Editing an antibody against a PhzF family protein

The target was a PhzF family phenazine biosynthesis protein from Peribacillus frigoritolerans, possibly just one domain of it. The binder was an antibody Fv, with one heavy and one light variable domain. All structures here were modelled, and every verdict on binding is a prediction drawn from those models, not a measurement.

Target sequence: MELTIINTFTDQPFKGNPAAVCLHTGESDSEWMQRIAKEINMPVTAFIQPHNGEWKLRWFTPSIEILICGHGTLASSFFLWDKGYVPRNQPIAYQTKSGLLIAKFVDGMVQLEFPSLREKETAALIY

Starting design: VH: EVQLVESGGGLVQPKGSLKLSCAASGFPFSDYYMNWVRQAPGKGLEWVARIYSKSQNYVTYYADSVKDRFTISRDDSQSMLYLQMNNLKTEDTAMYYCVRSSFAYWGQGTSVTVSS VL: DIQMTQSPASLSASVGETVTITCRASGNIYKNLAWFQQKQGKSPQLLVYNVKFLADGVPSRFSGSGSGTQYSLKINSLQPEDFGSYYCQHTYDYPWTFGGGTKLEIK

Folding the sequences together gives this model.
């Protein structure tokens, strides 16, 4: 398990929208993820798992799993690009409970697309 | 279940042309970038071409060995990937594989033989 | 362009042995490296990606390691089904090149 705190949407300390990112391998159940998220106690903890060159992604608050979280996804994407798990010029494909989610790194910014829910969900999750 | 099925291979003379097809199913094809990879008989793997999705403006890349002779394209409405091969050379003889994004999913391949 | 130099080109080993295949990149690929297995007459199959992560269904006797320009695939306790050809590939930047391959044969 690899855990990182990512502060998104700011260049100032303590002004951003913090999220924890947990990279895990192997089988982990929802109870394990919920306990970790509760212990970390950040607004959201994103759990990413490598899967055949792609990524499974889930989001938990300290108390519940949530089905879509834009800033948790941004934090996950920054983590993967910064750590070098994915080259910055390549998109990240996330398998989520709400469908496929694509993140792109363009001009210093992360763009999120929900192709399976494109018209309904994309604007709400990007900002 | 992800499936990639290539077709359109065959015997062709040098300087001839051939168009390969790959039928994709079991995933949202229009969201994935796609590759062609080839393998000459008894030889190793060679990446040939890549095409990105619509959201990435269908940007394409080619190996130097095929640049200006091969064209990768896609039809997202039919979930089809194509490789148009022009001015074929004997060194283009290979099994051609359709490969999704992360190289985890490969078709069975279609055989191309360029011989006079 | 980043070239991948794979060694050895061929390798003979017995069931139960441990073998190591190496792959060197001509430039830093920042752990964007995958390994593939190909059995005769079949399509390649992803074994390992991002150096160390196993693809679905790949047994734990396979392990990858490395960083920078030097990478290895280790197969512990060889089984009859492990014989075939192995390829590394970098996934860092265009062009996405493969190593020359290693043919693993039963002794």
């Amino acid at each position: 398990m690899e855990l990182t705190i990512i502060n998104t949407f700011t260049d100032q300390p303590f002004k951003g929208n913090p999220a924890a990112v947990c990279l895990h391998t192997g089988e982990s159940d929802s109870e394990w993820m919920q306990r970790i998220a509760k212990e970390i106690n950040m607004p959201v903890t994103a759990f990413i798992q490598p899967h055949n060159g792609e990524w499974k992604l889930r989001w938990f608050t300290p108390s519940i799993e949530i089905l879509i979280c834009g800033h948790g996804t941004l934090a996950s994407s920054f983590f993967l690009w910064d750590k070098g798990y994915v080259p910055r010029n390549q998109p990240i494909a996330y398998q989520t409970k709400s469908g496929l989610l694509i993140a792109k790194f363009v001009d210093g910014m992360v763009q999120l697309e929900f192709p399976s829910l494109r018209e309904k969900e994309t604007a709400a999750l990007i900002y | 279940e992800v499936q990639l099925v290539e077709s359109g291979g065959g015997l062709v003379q040098p300087k001839g042309s051939l168009k390969l097809s790959c039928a994709a199913s079991g995933f949202p094809f229009s969201d994935y970038y796609m590759n062609w990879v080839r393998q000459a008989p008894g030889k190793g793997l060679e990446w040939v071409a890549r095409i990105y999705s619509k959201s990435q403006n269908y940007v394409t890349y080619y190996a130097d060995s095929v640049k200006d002779r091969f064209t990768i394209s896609r039809d997202d409405s039919q979930s089809m990937l194509y490789l148009q091969m022009n001015n074929l050379k004997t060194e283009d003889t290979a099994m051609y594989y359709c490969v999704r994004s992360s190289f985890a999913y490969w078709g069975q391949g279609t055989s191309v033989t360029v011989s006079s | 362009d980043i070239q991948m130099t794979q060694s050895p080109a061929s390798l003979s080993a017995s069931v139960g042995e441990t073998v190591t295949i190496t792959c060197r990149a001509s430039g830093n690929i920042y752990k964007n490296l995958a390994w593939f297995q190909q059995k005769q007459g079949k399509s390649p199959q992803l074994l390992v990606y991002n150096v160390k992560f196993l693809a679905d269904g790949v047994p734990s006797r396979f392990s990858g390691s490395g960083s920078g320009t030097q990478y290895s695939l280790k197969i512990n306790s060889l089984q009859p089904e492990d014989f075939g050809s192995y390829y590394c590939q970098h996934t860092y930047d265009y062009p996405w090149t493969f190593g020359g391959g290693t043919k693993l044969e039963i002794k």

Numbering runs sequentially along each chain rather than following an antibody scheme. Binder residues are labelled heavy or light, and the rest belong to the target.

The starting design sat across two stretches of the target. One was the turn from Pro50 to Glu54, held by light framework residues, CDR-L2 and CDR-H3. The other was the loop from Gly84 to Pro91, met by all three light CDRs and by heavy Tyr33 and Gln56. The heavy chain also reached strand residues Leu100, Lys104 and Glu113. Each mutant was built on and compared with the best design so far, called the reference.

Mutant 1. Computationally, the binder carrying light Asp93Trp bound far less favorably than the reference. Light Asp93, in CDR-L3, had hydrogen-bonded to Asn89 in the target's loop. With tryptophan there, the model could not place the binder reliably. A bulky indole was probably hard to accommodate beside this polar loop residue.

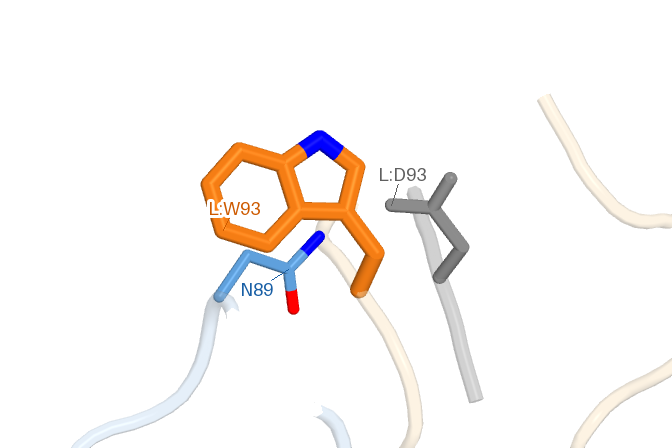
Light Asp93Trp beside target Asn89, with the old side chain gray, the new one orange and target residues blue. The close-ups each come from a single predicted structure, whose polar contacts are dashed; the discussion ignores those that don't recur across predictions.

Mutant 2. With light Asn50Thr, the design fell far short of the reference in predicted binding. The CDR-L2 asparagine had hydrogen-bonded to the backbone of Tyr85, and the mutant had no dependable pose. Threonine is polar too, but it is shorter and branches near the main chain, so its hydroxyl may not have reached where the amide did.

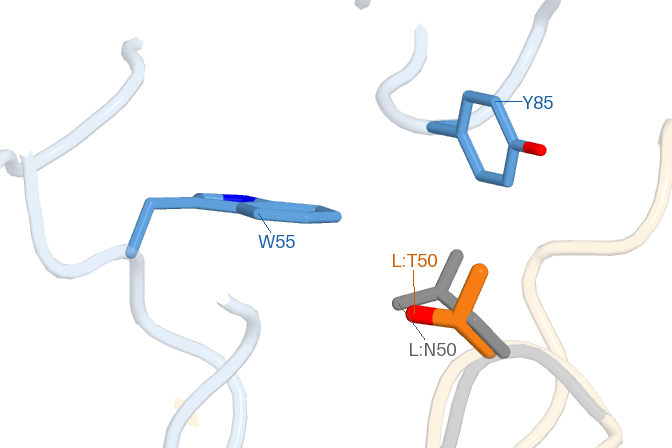
Light Asn50Thr with target Trp55 and Tyr85.

Mutant 3. Light Tyr49Leu gave a much worse predicted binder. Although a framework residue, light Tyr49 had lain against the whole turn from Pro50 to Gly53 and hydrogen-bonded to the backbone of Pro50, His51 and Asn52. The leucine version found no convincing fit. Leucine stays hydrophobic but has neither a flat ring nor a hydroxyl, and the turn plausibly needed both.

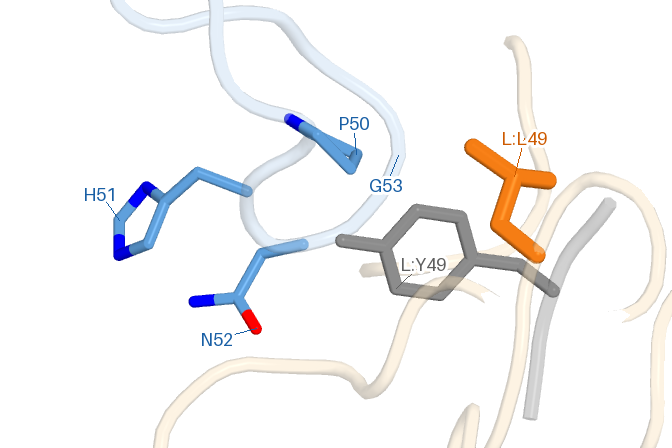
Light Tyr49Leu with target Pro50, His51, Asn52 and Gly53.

Mutant 4. The binder was altered by light Asn32Lys, and its modelled grip loosened sharply. Light Asn32, in CDR-L1, had rested against Pro87. The mutant's placement was too uncertain to show what lysine did instead, but a long, charged side chain may have been a poor match for a close contact with a proline ring.

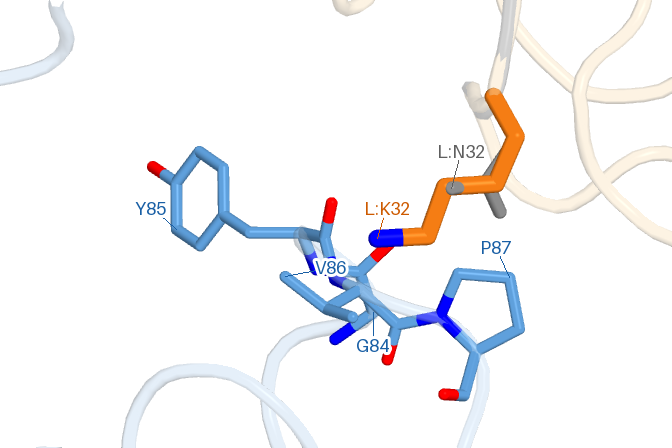
Light Asn32Lys, laid onto the earlier design's pose, with target Gly84, Tyr85, Val86 and Pro87.

Mutant 5. For heavy Ser55Leu, the predicted effect on binding was strongly unfavorable. This CDR-H2 serine had hydrogen-bonded to Glu113 and, through its backbone, to Lys104. No trustworthy pose emerged with leucine. Putting a larger, greasy side chain beside two charged residues may have crowded them and cut them off from water.

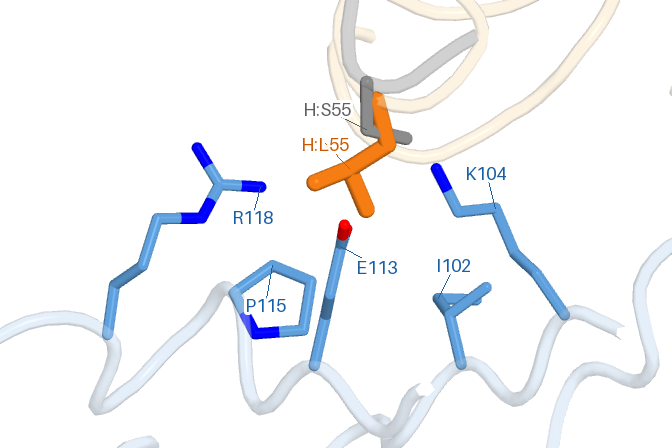
Heavy Ser55Leu, laid onto the earlier design's pose, with target Ile102, Lys104, Glu113, Pro115 and Arg118.

Mutant 6. In the calculations, heavy Tyr33Asn compared very poorly with the reference. The CDR-H1 tyrosine had packed against Pro91 and hydrogen-bonded to Gln90, whereas the mutant could not be docked with confidence. Aromatic rings make good partners for proline, and the much smaller asparagine probably could not cover that surface.

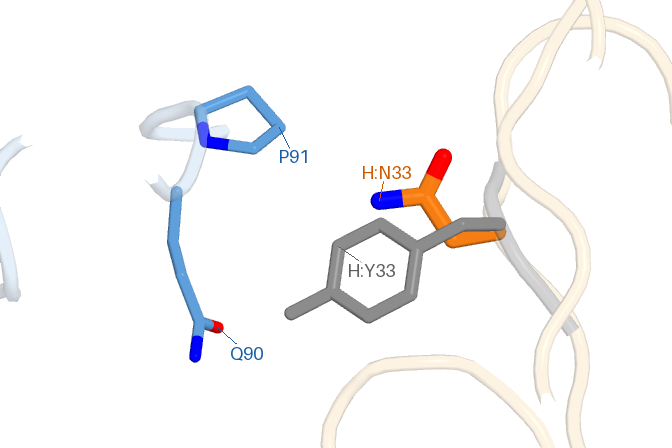
Heavy Tyr33Asn, laid onto the earlier design's pose, with target Gln90 and Pro91.

Mutant 7. The design with heavy Tyr32Asp was predicted to underperform the reference by a wide margin. Heavy Tyr32, also in CDR-H1, had leaned on Leu100, and the aspartate version had no reliable placement. Aspartate offers little to a leucine, and it brought a negative charge near the target's Glu54, where repulsion would be expected.

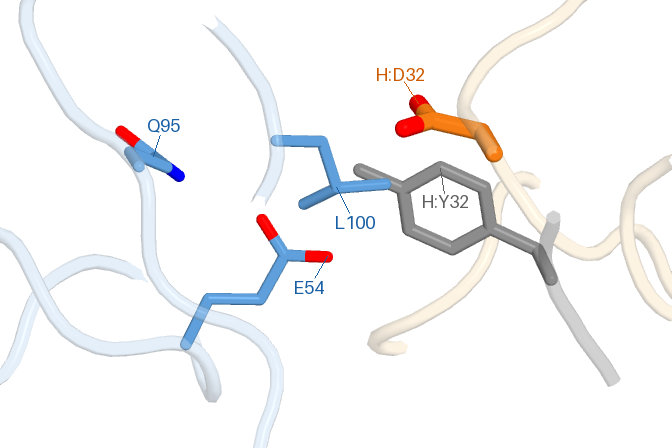
Heavy Tyr32Asp with target Glu54, Gln95 and Leu100.

Mutant 8. Heavy Arg100Gly/light Tyr30Lys made a far weaker binder, by prediction. Heavy Arg100, in CDR-H3, had formed a salt bridge with Glu54, while light Tyr30, in CDR-L1, had only grazed Gly84. The model settled on no clear pose for the pair. Removing the salt bridge is the more obvious suspect, but neither edit was tested alone.

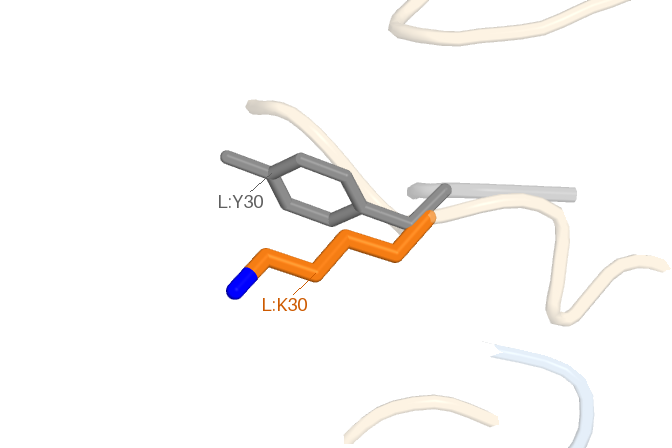
Light Tyr30Lys, with no target residue close enough to be drawn.

Mutant 9. The edits heavy Ser102Gly/light Asp93Ser tightened the predicted grip. Heavy Ser102, in CDR-H3, had hydrogen-bonded to the Asn52 backbone and packed against Gly53, whereas glycine only brushed Asn52, Gly53 and Glu54. Light Ser93 gave up the bond to Asn89 and lightly touched Gln90. The gains came elsewhere: heavy Ser101 hydrogen-bonded to Glu54, heavy Gln56 did so to Lys104, and heavy Tyr32 traded Leu100 for Glu54. Heavy Asp31 lost Pro115, and heavy Tyr33 lost its bond to Gln90. Smaller side chains may have let the loops reseat, though the credit cannot be divided between the edits. The Asn89 bond was evidently dispensable here, which points to bulk as the trouble in mutant 1. Both edits were carried into the new reference.

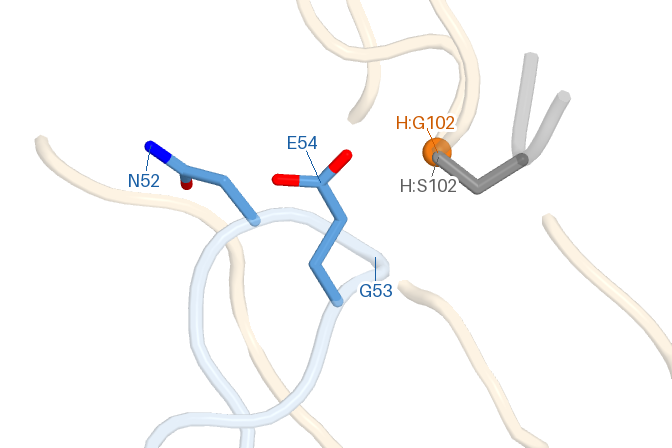
Heavy Ser102Gly with target Asn52, Gly53 and Glu54.

Mutant 10. Light Tyr49Lys had a severely unfavorable effect on computed binding. The tyrosine had still been packing along Pro50 to Gly53 and bonding to the backbone there, and without it the pose again became uncertain. Lysine can donate hydrogen bonds, but its flexible chain was probably no substitute for a rigid ring.

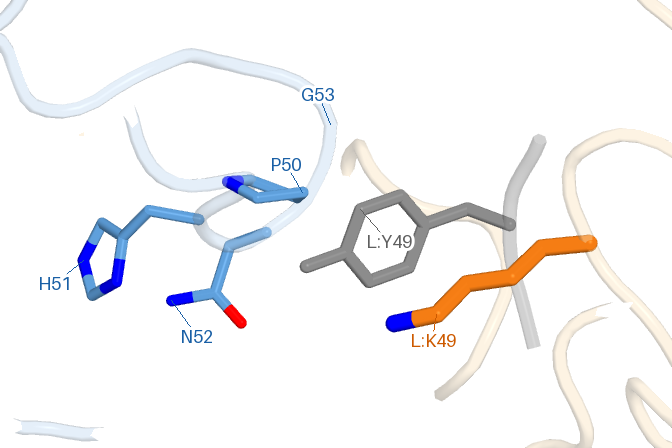
Light Tyr49Lys with target Pro50, His51, Asn52 and Gly53.

Mutant 11. Computationally, the binder with heavy Tyr32Lys bound more favorably than the reference. The tyrosine had by then been packing against Glu54 and hydrogen-bonding to Gln95. Lysine replaced those contacts with a salt bridge to Glu54. The design improved even though heavy Ser55 lost its bond to Glu113 and heavy Gln56 lost its bond to Lys104. Together with the aspartate in mutant 7, this suggests that the position favored a charge complementary to Glu54. The edit was kept, and this mutant became the reference.

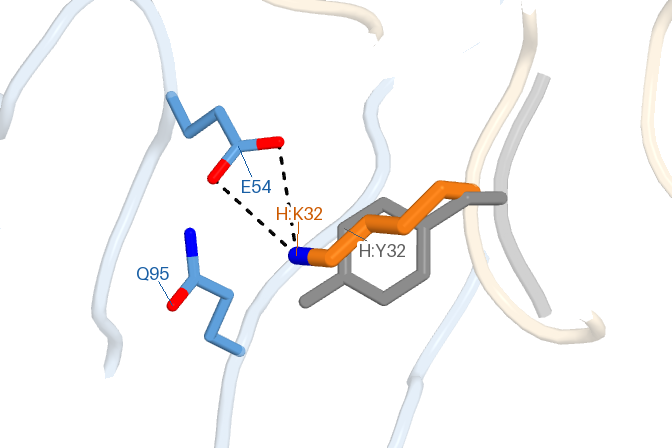
Heavy Tyr32Lys with target Glu54 and Gln95.

Mutant 12. With light Tyr30Arg, the design far outperformed the reference in predicted binding. Where tyrosine had hardly reached Gly84, arginine packed against it and hydrogen-bonded to the backbone of Asp82, at the end of a helix. Neighboring light Lys31 also engaged, bonding to the Lys83 backbone, packing against Gly84 and making a main-chain hydrogen bond with it. Helix ends expose carbonyl oxygens, which probably suited arginine's long reach and multiple donors. Lysine at this position had been tried only alongside the loss of heavy Arg100, so whether charge alone would suffice remained open. This mutant became the reference.

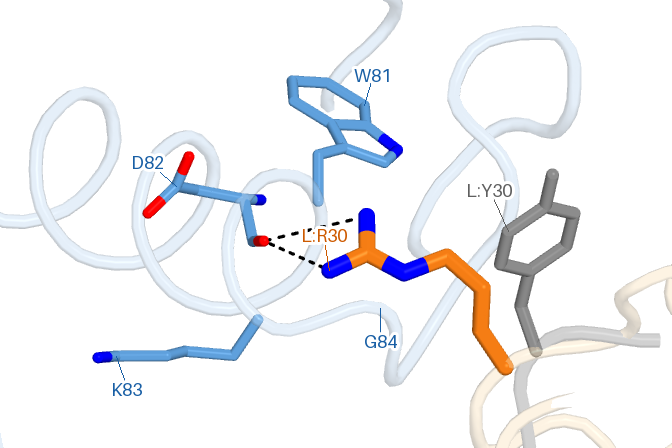
Light Tyr30Arg with target Trp81, Asp82, Lys83 and Gly84.

Mutant 13. Heavy Tyr52Gly/light Phe53Gln produced a much poorer predicted binder. Heavy Tyr52, in CDR-H2, had rested on Pro91, and light Phe53, in CDR-L2, had covered a largely nonpolar patch of Leu23, Thr25, Pro50 and Tyr85. With both rings gone, no credible pose remained. Glycine has no side chain to pack and glutamine is polar, so either edit, or both, could have been responsible.

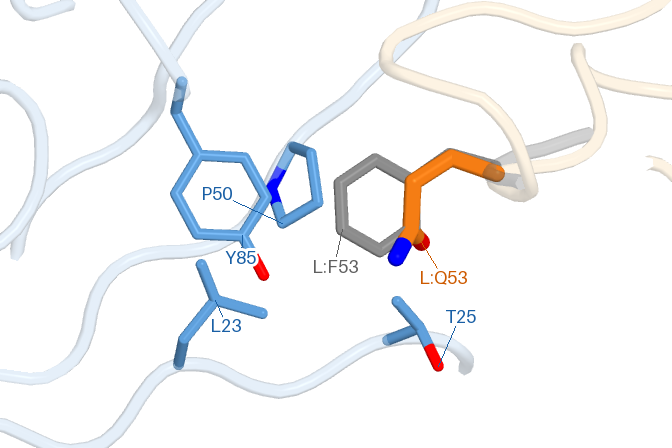
Light Phe53Gln, laid onto the earlier design's pose, with target Leu23, Thr25, Pro50 and Tyr85.

Mutant 14. The binder received heavy Lys32Tyr/light Asn32Gly, and its computed hold became far looser. The restored heavy Tyr32 returned to Leu100, giving up the lysine's salt bridge with Glu54. Light Asn32 had hydrogen-bonded to the Gly84 backbone and packed against Pro87, but glycine made only a glancing contact with Gly84. Light Phe53 also lost touch with Leu23. Mutant 11 suggests that the reversion cost something, although each edit's share of this drop is unknown.

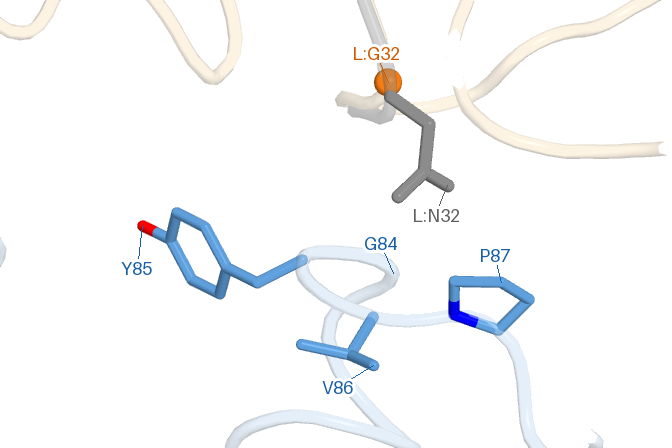
Light Asn32Gly with target Gly84, Tyr85, Val86 and Pro87.

Mutant 15. For light Tyr49Arg, the predicted effect was heavily unfavorable. Arginine replaced the ring that had lined Pro50 to Gly53 and bonded to the turn's backbone, and the complex could not be modelled with confidence. Even a flat group rich in donors did not stand in for it. With leucine and lysine faring similarly, the turn seemed to need tyrosine's particular shape and hydroxyl placement.

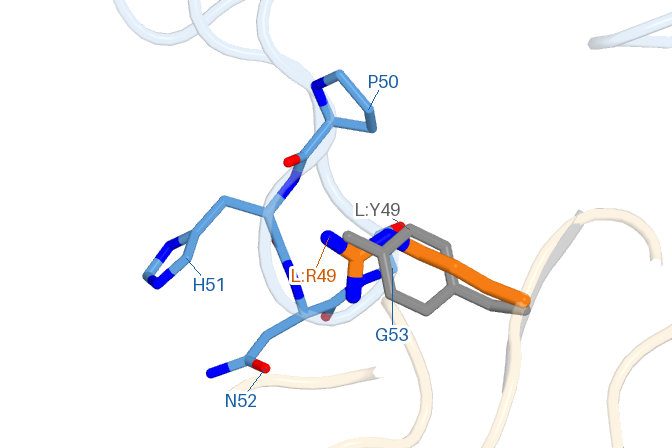
Light Tyr49Arg, laid onto the earlier design's pose, with target Pro50, His51, Asn52 and Gly53.

The best design overall was mutant 12, carrying heavy Tyr32Lys/Ser102Gly and light Tyr30Arg/Asp93Ser. It was predicted to bind far better than the starting design, with a confidently modelled interface.

Final design: VH: EVQLVESGGGLVQPKGSLKLSCAASGFPFSDKYMNWVRQAPGKGLEWVARIYSKSQNYVTYYADSVKDRFTISRDDSQSMLYLQMNNLKTEDTAMYYCVRSGFAYWGQGTSVTVSS VL: DIQMTQSPASLSASVGETVTITCRASGNIRKNLAWFQQKQGKSPQLLVYNVKFLADGVPSRFSGSGSGTQYSLKINSLQPEDFGSYYCQHTYSYPWTFGGGTKLEIK

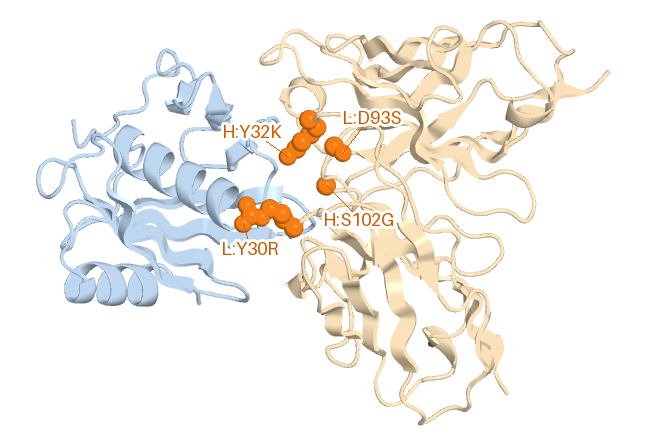
The whole final complex, with the target pale blue, the binder pale orange and side chains that differ from the start shown as orange spheres.

For this target, the predictions favor aromatic rings against the proline-bearing surfaces: light Tyr49 along the Pro50 to Gly53 turn and heavy Tyr33 on Pro91. Light Phe53 and heavy Tyr52 likely belong with them, though they were changed only together. The models also favor positive charge around Glu54, supplied by heavy Lys32 and Arg100. The backbone from Asp82 to Tyr85 appears to want hydrogen-bond donors, long ones at light positions 30 and 31 and compact asparagines at light 32 and 50. Small residues at heavy 102 and light 93 were favored as a pair. The predictions argue against bulky hydrophobic side chains at heavy 55 or light 93, an acid at heavy 32, lysine at light 32, and trading light Tyr49 for an aliphatic or basic residue.